# Nanobody variants against a DUF1292 domain-containing protein

The target is a DUF1292 domain-containing protein from Eubacteriales.

Target sequence: MEEGTVVYYLDEDAVHSGRVIDVTPENGGFTFSIDSYGACEGPYVIASGQIGKTVFFSEKEAEDRLGI

Starting nanobody, numbered sequentially along the chain: QVQLVETGGGLVQAGGSLRLSCAASGRGFSDYVMAWFRQAPGTEREFVALILGGGKAYYADSVKGRFVISRDNDKNMAYLQMNSLKSEDTAIYYCGAVREDDLYLGGRPRYYDYWGQGTQVTVSS

Co-folded model of the target and the binder:
Amino acid sequence: MEEGTVVYYLDEDAVHSGRVIDVTPENGGFTFSIDSYGACEGPYVIASGQIGKTVFFSEKEAEDRLGI
Amino acid sequence: QVQLVETGGGLVQAGGSLRLSCAASGRGFSDYVMAWFRQAPGTEREFVALILGGGKAYYADSVKGRFVISRDNDKNMAYLQMNSLKSEDTAIYYCGAVREDDLYLGGRPRYYDYWGQGTQVTVSS
């Protein structure tokens, strides 16, 4: 995963998008944060294990997982 | 199952310091993200700081430069060193935990699986 990549993530039964920032190696994977267009609600830190579950590289994949 | 117990709260004068401790029970402490949140009367639980198993820390802007989160994986402890305390830091402070593999939107309280009972911090002028 590269910083600046656009990802699509699920929250409260909706699809959101943002850019990957702050990619940090961790045991068994990595963590990353999402820059959600000036959202100031604290860090959006996410474990790499969420990729394919709640975080996707295409909007269609995210919509399909949500059933919309 | 993880149980969390906060200690170290109390009354302190503005400009003072206080250190909170969070003792965790259960196995695999190093596999958990540990976090501190706080709640003042009439407000929602607010993110303060989190620390990954490997030691990387994240802070709310309101506490950055004044508070330091740390952990001791050998003792199953997380800590919050609070310096230059202000009256607006008065709150109940909660320790939270979630498995690092399950970390999701880590500044939001809804994505933490385990919570302590809280410890009161009161900053007097």
């Amino acid at each position: 995963m590269e910083e600046g990549t656009v990802v699509y993530y699920l929250d409260e039964d909706a699809v959101h998008s943002g850019r990957v920032i702050d990619v940090t190696p961790e045991n068994g994977g990595f963590t990353f944060s999402i820059d959600s267009y000036g959202a100031c609600e604290g860090p959006y830190v996410i474990a790499s294990g969420q990729i394919g579950k709640t975080v996707f590289f295409s909007e269609k994949e995210a919509e399909d997982r949500l059933g919309i | 199952q993880v149980q969390l117990v906060e200690t170290g709260g109390g009354l302190v004068q503005a400009g003072g310091s206080l250190r909170l401790s969070c003792a965790a029970s259960g196995r695999g402490f190093s596999d958990y993200v540990m976090a501190w949140f706080r709640q003042a009367p009439g407000t929602e639980r607010e993110f303060v700081a989190l620390i990954l198993g490997g030691g990387k820390a994240y802070y709310a802007d309101s506490v950055k430069g004044r508070f330091v989160i740390s952990r001791d994986n050998d003792k199953n402890m997380a800590y919050l060193q609070m310096n230059s305390l202000k009256s607006e830091d008065t709150a109940i402070y909660y320790c939270g935990a979630v498995r690092e593999d399950d970390l999701y939107l880590g500044g939001r309280p809804r994505y933490y699986d385990y919570w302590g009972q809280g410890t009161q911090v009161t900053v007097s002028s």

All structures and effects on binding described here are computed predictions, not measurements.

Variant 1. With Y104S in CDR3, the binder is predicted to bind worse than the starting design. The tyrosine lies against target I46, Q50 and T54 and hydrogen-bonds to the backbone of target L10. Serine keeps only the Q50 contact, and binder R110 also loses its salt bridge to target E12. The small side chain probably leaves bare a surface that the ring covers. The starting design remains the incumbent, the best design so far.

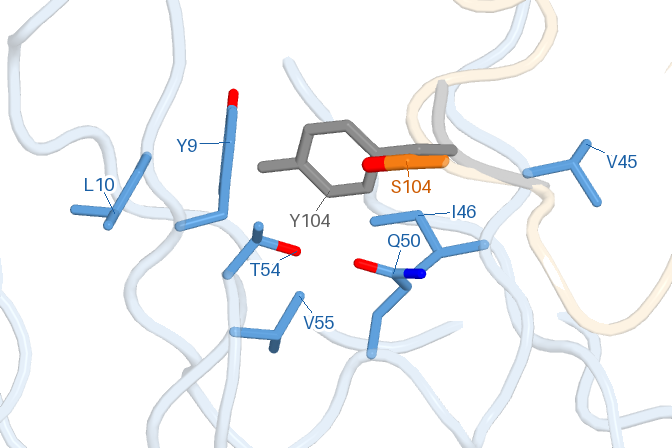
Y104S near target L10, I46, Q50 and T54, with the old side chain in gray, the new one in orange and target residues in blue. Dashes in these pictures mark polar contacts in a single prediction; some don't hold up in repeat predictions, and the text doesn't count them.

Variant 2. L103Y, also in CDR3, is classed as strongly affinity-reducing in the prediction. The leucine rests on target V45, and its backbone hydrogen-bonds to that of target A47, both in a strand. With tyrosine the complex cannot be modelled reliably, so there are no new contacts to compare. A large, rigid ring may not fit where the two backbones come so close. Leucine stays.

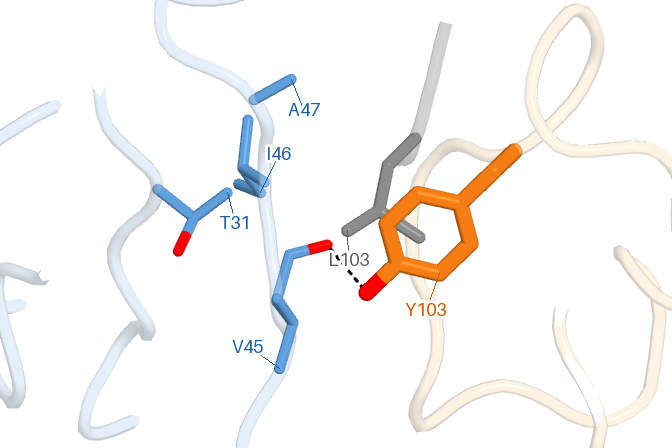
L103Y near target T31, V45, I46 and A47.

Variant 3. The K56Y variant, altered in CDR2, is expected to associate less readily than the incumbent. Lysine forms a salt bridge with target D22 and a hydrogen bond with target T24, whereas tyrosine merely leans on T24. Binder Y58 also loses its hydrogen bond to D22, while binder R108 gains a contact with target C40. This acidic spot seems to prefer a positive charge to a neutral ring, and lysine is retained.

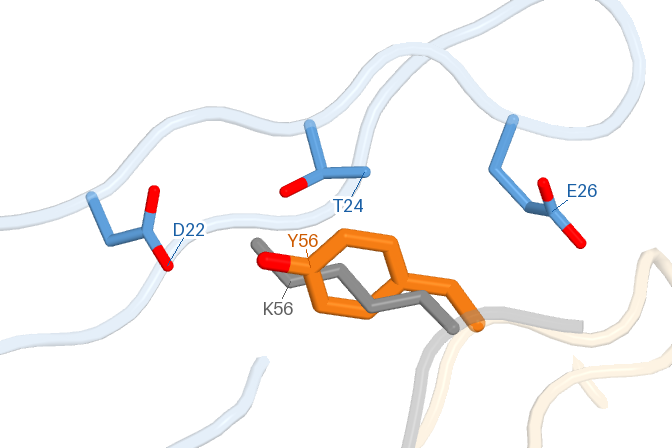
K56Y near target D22, T24 and E26.

Variant 4. With Y104F in place, the binder is predicted to bind the target better. Removing the hydroxyl costs the hydrogen bond to the backbone of target L10, but the ring keeps target I46, Q50 and T54 and adds Y9 and V55. Together with the serine result, this suggests that the ring is what matters and that it settles better into this partly hydrophobic patch without a polar tip. Y104F becomes the incumbent.

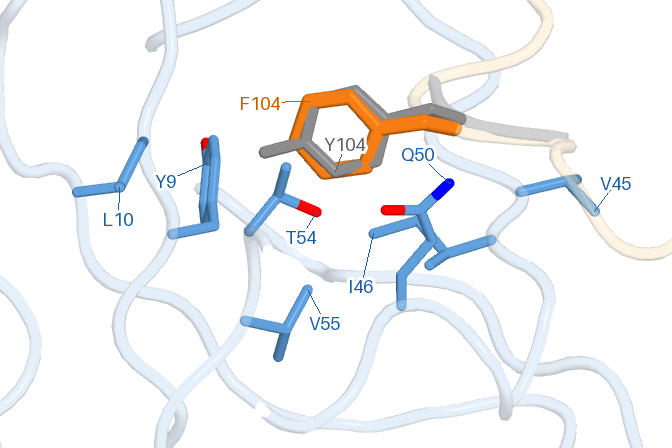
Y104F near target Y9, L10, I46, Q50, T54 and V55.

Variant 5. The prediction places L103W as strongly affinity-reducing. Leucine supplies a contact with target V45 and a backbone hydrogen bond to target A47, and the tryptophan variant yields no trustworthy arrangement of the two proteins. Contacts therefore cannot explain the result, although a second aromatic with the same outcome supports the idea that room beside the strand is limited. The swap is dropped.

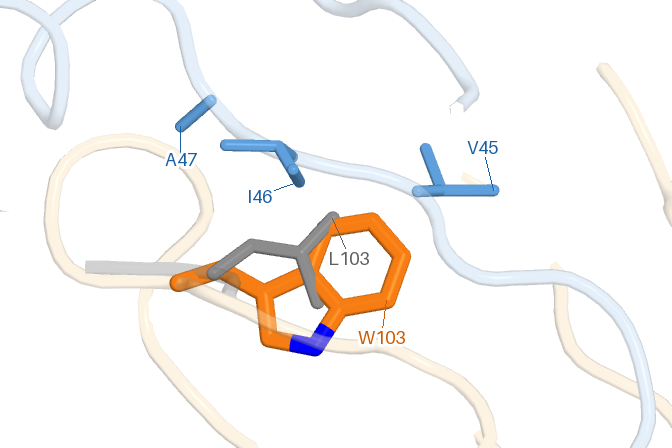
L103W near target V45, I46 and A47.

Variant 6. The E100F variant, changed in CDR3, is modelled as associating more readily than the incumbent. Glutamate sits close to target E26, pairing two negative charges. Phenylalanine instead lies against target E26, T31 and A47, and a backbone hydrogen bond to target Q50 passes from binder D102 to D101. Relief of repulsion and added packing may both help, and this swap cannot separate them. The incumbent is now E100F/Y104F.

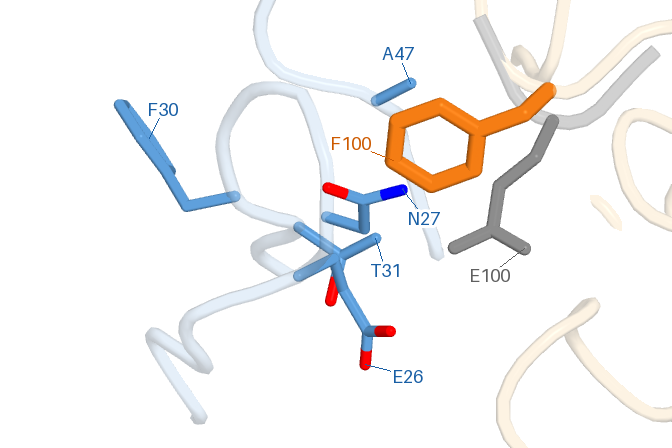
E100F near target E26, T31 and A47.

Variant 7. With G107F in CDR3, the binder is expected to bind better than the incumbent. Glycine contributes only a backbone hydrogen bond to target P43. Phenylalanine preserves that bond and spreads its ring over the target loop formed by E41, G42, P43 and Y44. Glycine and proline offer fairly flat surfaces that suit an aromatic face, so the gain probably comes from covering unused area. The incumbent becomes E100F/Y104F/G107F.

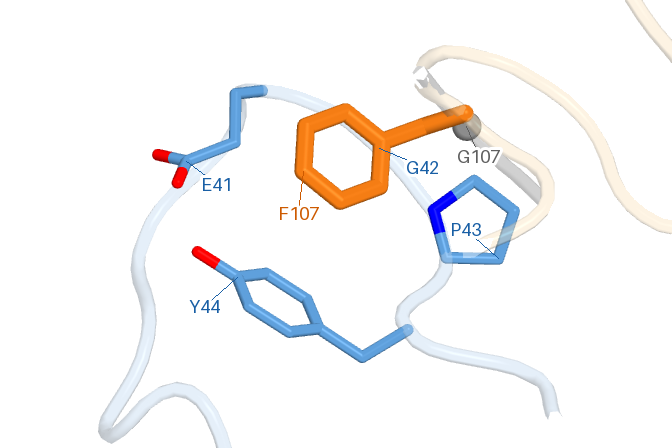
G107F near target E41, G42, P43 and Y44.

Variant 8. F107I is computed to be affinity-reducing. Isoleucine still touches target G42, P43 and Y44, but gives up the contact with E41 and the backbone hydrogen bond to P43. Hydrophobicity alone is apparently not enough to match phenylalanine: a shorter side chain branched next to the backbone covers less of the loop and may hold the main chain out of position. Phenylalanine stays.

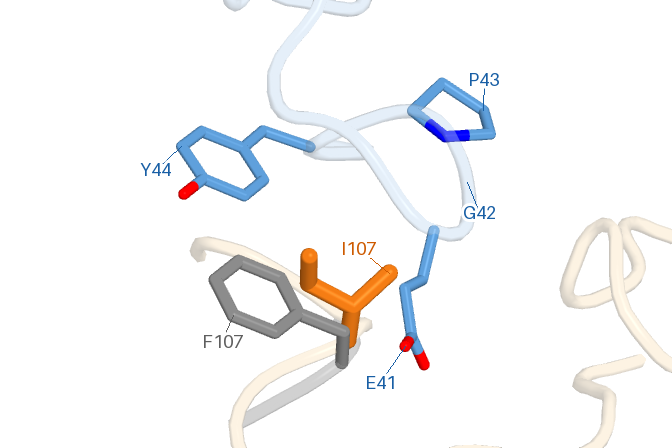
F107I near target E41, G42, P43 and Y44.

Variant 9. The Y111K variant, in CDR3, is predicted to associate far less readily than the incumbent. Tyrosine both hydrogen-bonds to target D11 and rests against it, while lysine hardly reaches it despite the favorable charge. Binder L103 also loses its contact with target I46, binder L105 its contact with target Y9, and binder F107 its backbone bond to target P43. These scattered losses suggest that the tyrosine helps brace CDR3, and it is kept.

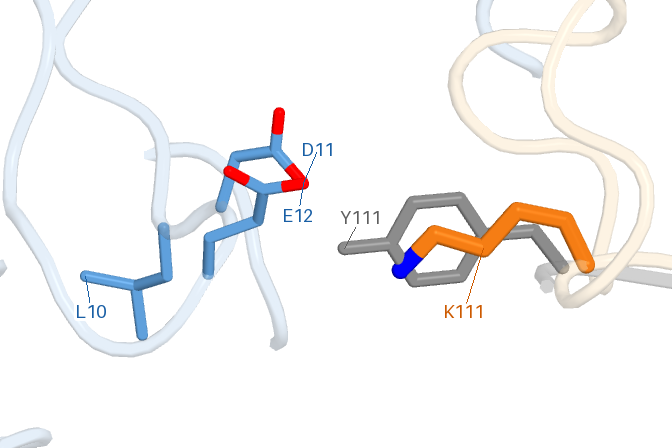
Y111K near target L10, D11 and E12.

Variant 10. With F107N in place, the binder is modelled as binding worse. Asparagine retains the backbone hydrogen bond to target P43, touches P43 and Y44, and adds a hydrogen bond to the backbone of target E41. It lacks the ring's packing against target E41 and G42, however. As with isoleucine, reduced coverage of the loop is the likely cost, and the extra polar bond does not repay it. The incumbent is unchanged.

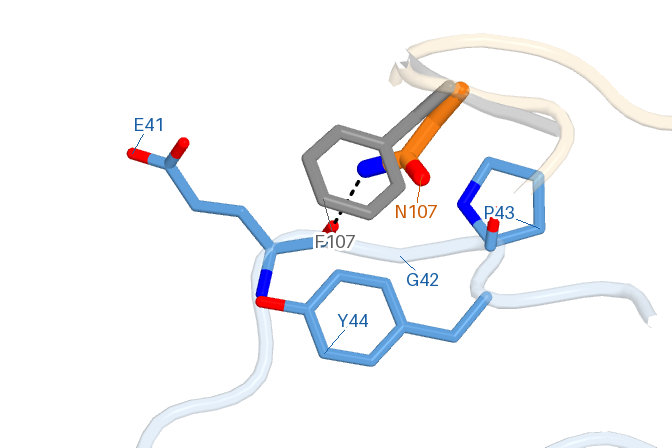
F107N near target E41, G42, P43 and Y44.

Variant 11. L103I falls in the strongly affinity-reducing class of predictions. Isoleucine keeps leucine's contacts with target V45 and I46 and the backbone bond to A47, and even adds packing against A47, so its own contacts do not explain the drop. Elsewhere, binder F100 loses target A47, binder R110 loses its salt bridge to target E12, and the backbone bond to target Q50 returns from binder D101 to D102. Moving the side-chain branch may be enough to disturb the loop. Leucine is retained.

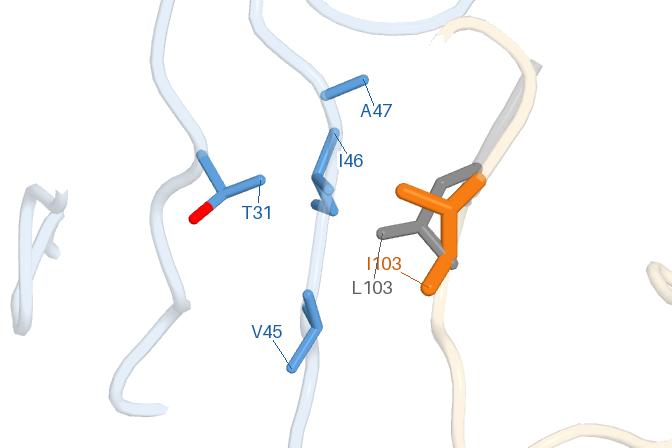
L103I near target T31, V45, I46 and A47.

Variant 12. The G106L variant, in CDR3, is expected to associate far less readily than the incumbent. Leucine touches target Y44 and V45 but forfeits glycine's backbone hydrogen bond to V45. Binder F47 in the framework and Y58 in CDR2 both lose contact with target P43, and binder K56 loses its salt bridge to target D22. The added side chain probably acts as a wedge, holding the nanobody away from the target strand. Glycine stays.

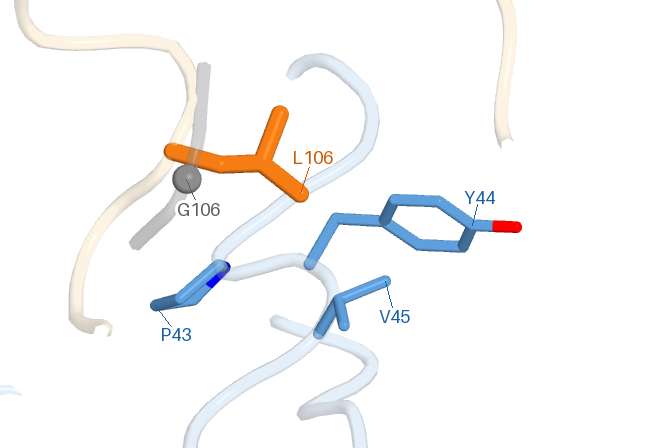
G106L near target P43, Y44 and V45.

Variant 13. With D102M in CDR3, the binder is predicted to bind about as well as the incumbent. Aspartate and methionine each make only glancing contact with target Q50. Exchanging a charged side chain for a hydrophobic one presumably matters little because neither engages the target much. The swap is not carried forward.

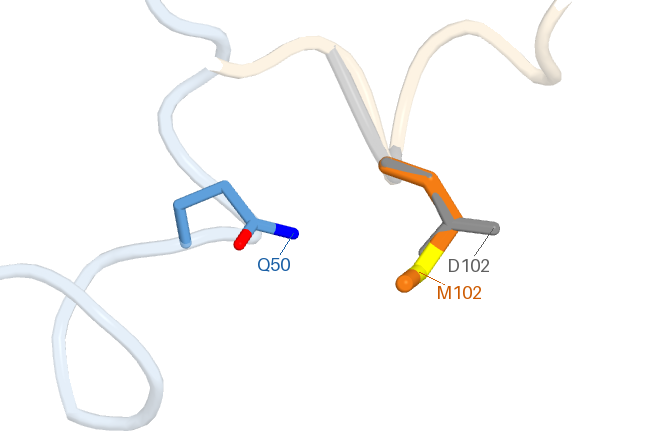
D102M near target Q50.

Variant 14. L103M is affinity-reducing in the prediction. Methionine keeps the contacts with target V45 and I46 and the backbone hydrogen bond to A47, and also lies against A47, so no lost contact accounts for the result. Its flexible chain may adapt better than isoleucine or the aromatics, which would explain the smaller penalty, while still fitting less well than leucine. The incumbent stands.

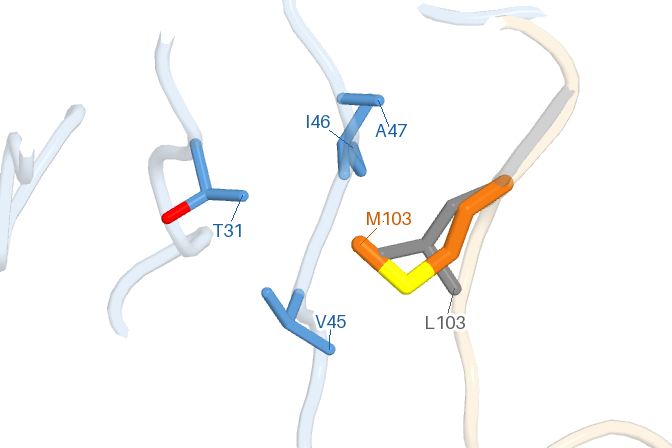
L103M near target T31, V45, I46 and A47.

Variant 15. The L103E variant is computed to associate far less readily than the incumbent. The binder shifts, and glutamate leaves target V45, I46 and A47 for a salt bridge with target K53 and a backbone hydrogen bond to target Q50. Binder F104 takes over the V45 contact and the backbone bond to A47, and binder D102 pairs its backbone with target G49. Binder L52 and F100 both lose target E26, and F100 loses A47 too. The hydrophobic site seems to reject a charge, with the loop slipping along the strand as a result. Leucine stays.

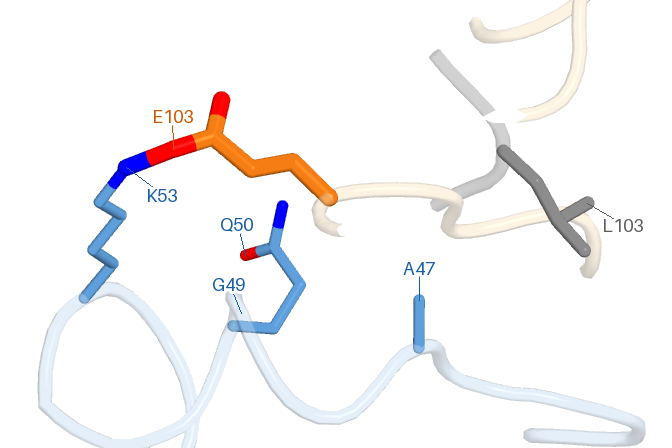
L103E near target A47, G49, Q50 and K53, with the old binder laid onto the new pose.

Variant 16. With R110K in CDR3, the binder is expected to bind about the same as the incumbent. Arginine and lysine each form a salt bridge with target E12, which suggests that a positive charge on a long side chain serves here in either form. Arginine is retained.

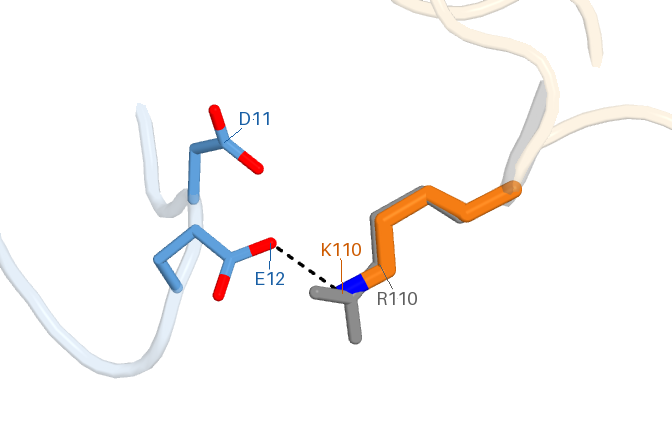
R110K near target D11 and E12.

The best design overall is E100F/Y104F/G107F. It is predicted to bind far better than the starting nanobody, and its interface is modelled with confidence.

Final sequence: QVQLVETGGGLVQAGGSLRLSCAASGRGFSDYVMAWFRQAPGTEREFVALILGGGKAYYADSVKGRFVISRDNDKNMAYLQMNSLKSEDTAIYYCGAVRFDDLFLGFRPRYYDYWGQGTQVTVSS

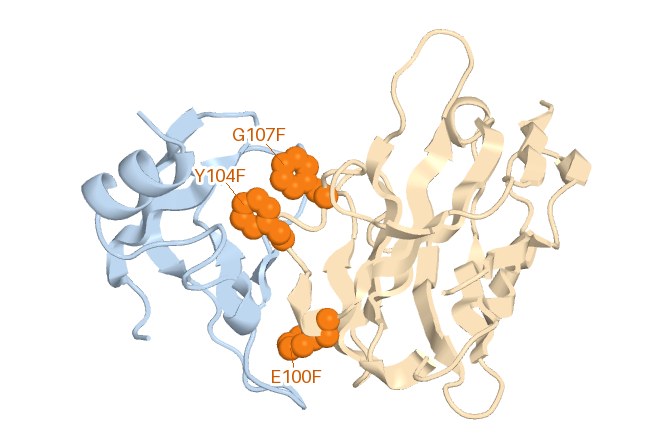
The whole final complex, with the target in pale blue, the binder in pale orange and the side chains that differ from the start as orange spheres.

The predictions favor a binder whose CDR3 runs closely along target P43 to A47, held by backbone hydrogen bonds from binder positions 103, 105, 106 and 107. Leucine is preferred at 103 over all five replacements tried, and glycine at 106 appears to let the backbones meet. Binder L105, which is untested, contacts target Y9, D11, Y44 and I46.

Around this core, the predictions favor phenylalanine at three binder positions: 100 against target E26, T31 and A47; 104 against target Y9, I46, Q50, T54 and V55; and 107 over target E41 to Y44. At 104 and 107, broad ring contact appears to be worth more than a side-chain hydrogen bond.

The target's acidic residues are best met selectively. Binder K56 pairs with target D22, either arginine or lysine at 110 pairs with target E12, and the untested binder R108 bridges target D11 and E12. Binder 111 favors tyrosine over lysine even beside target D11, while 102 accepts aspartate or methionine alike. The predictions argue against an acidic side chain facing target E26, a small one at binder 104, bulk at 106, and rings, charge or even close relatives of leucine at 103.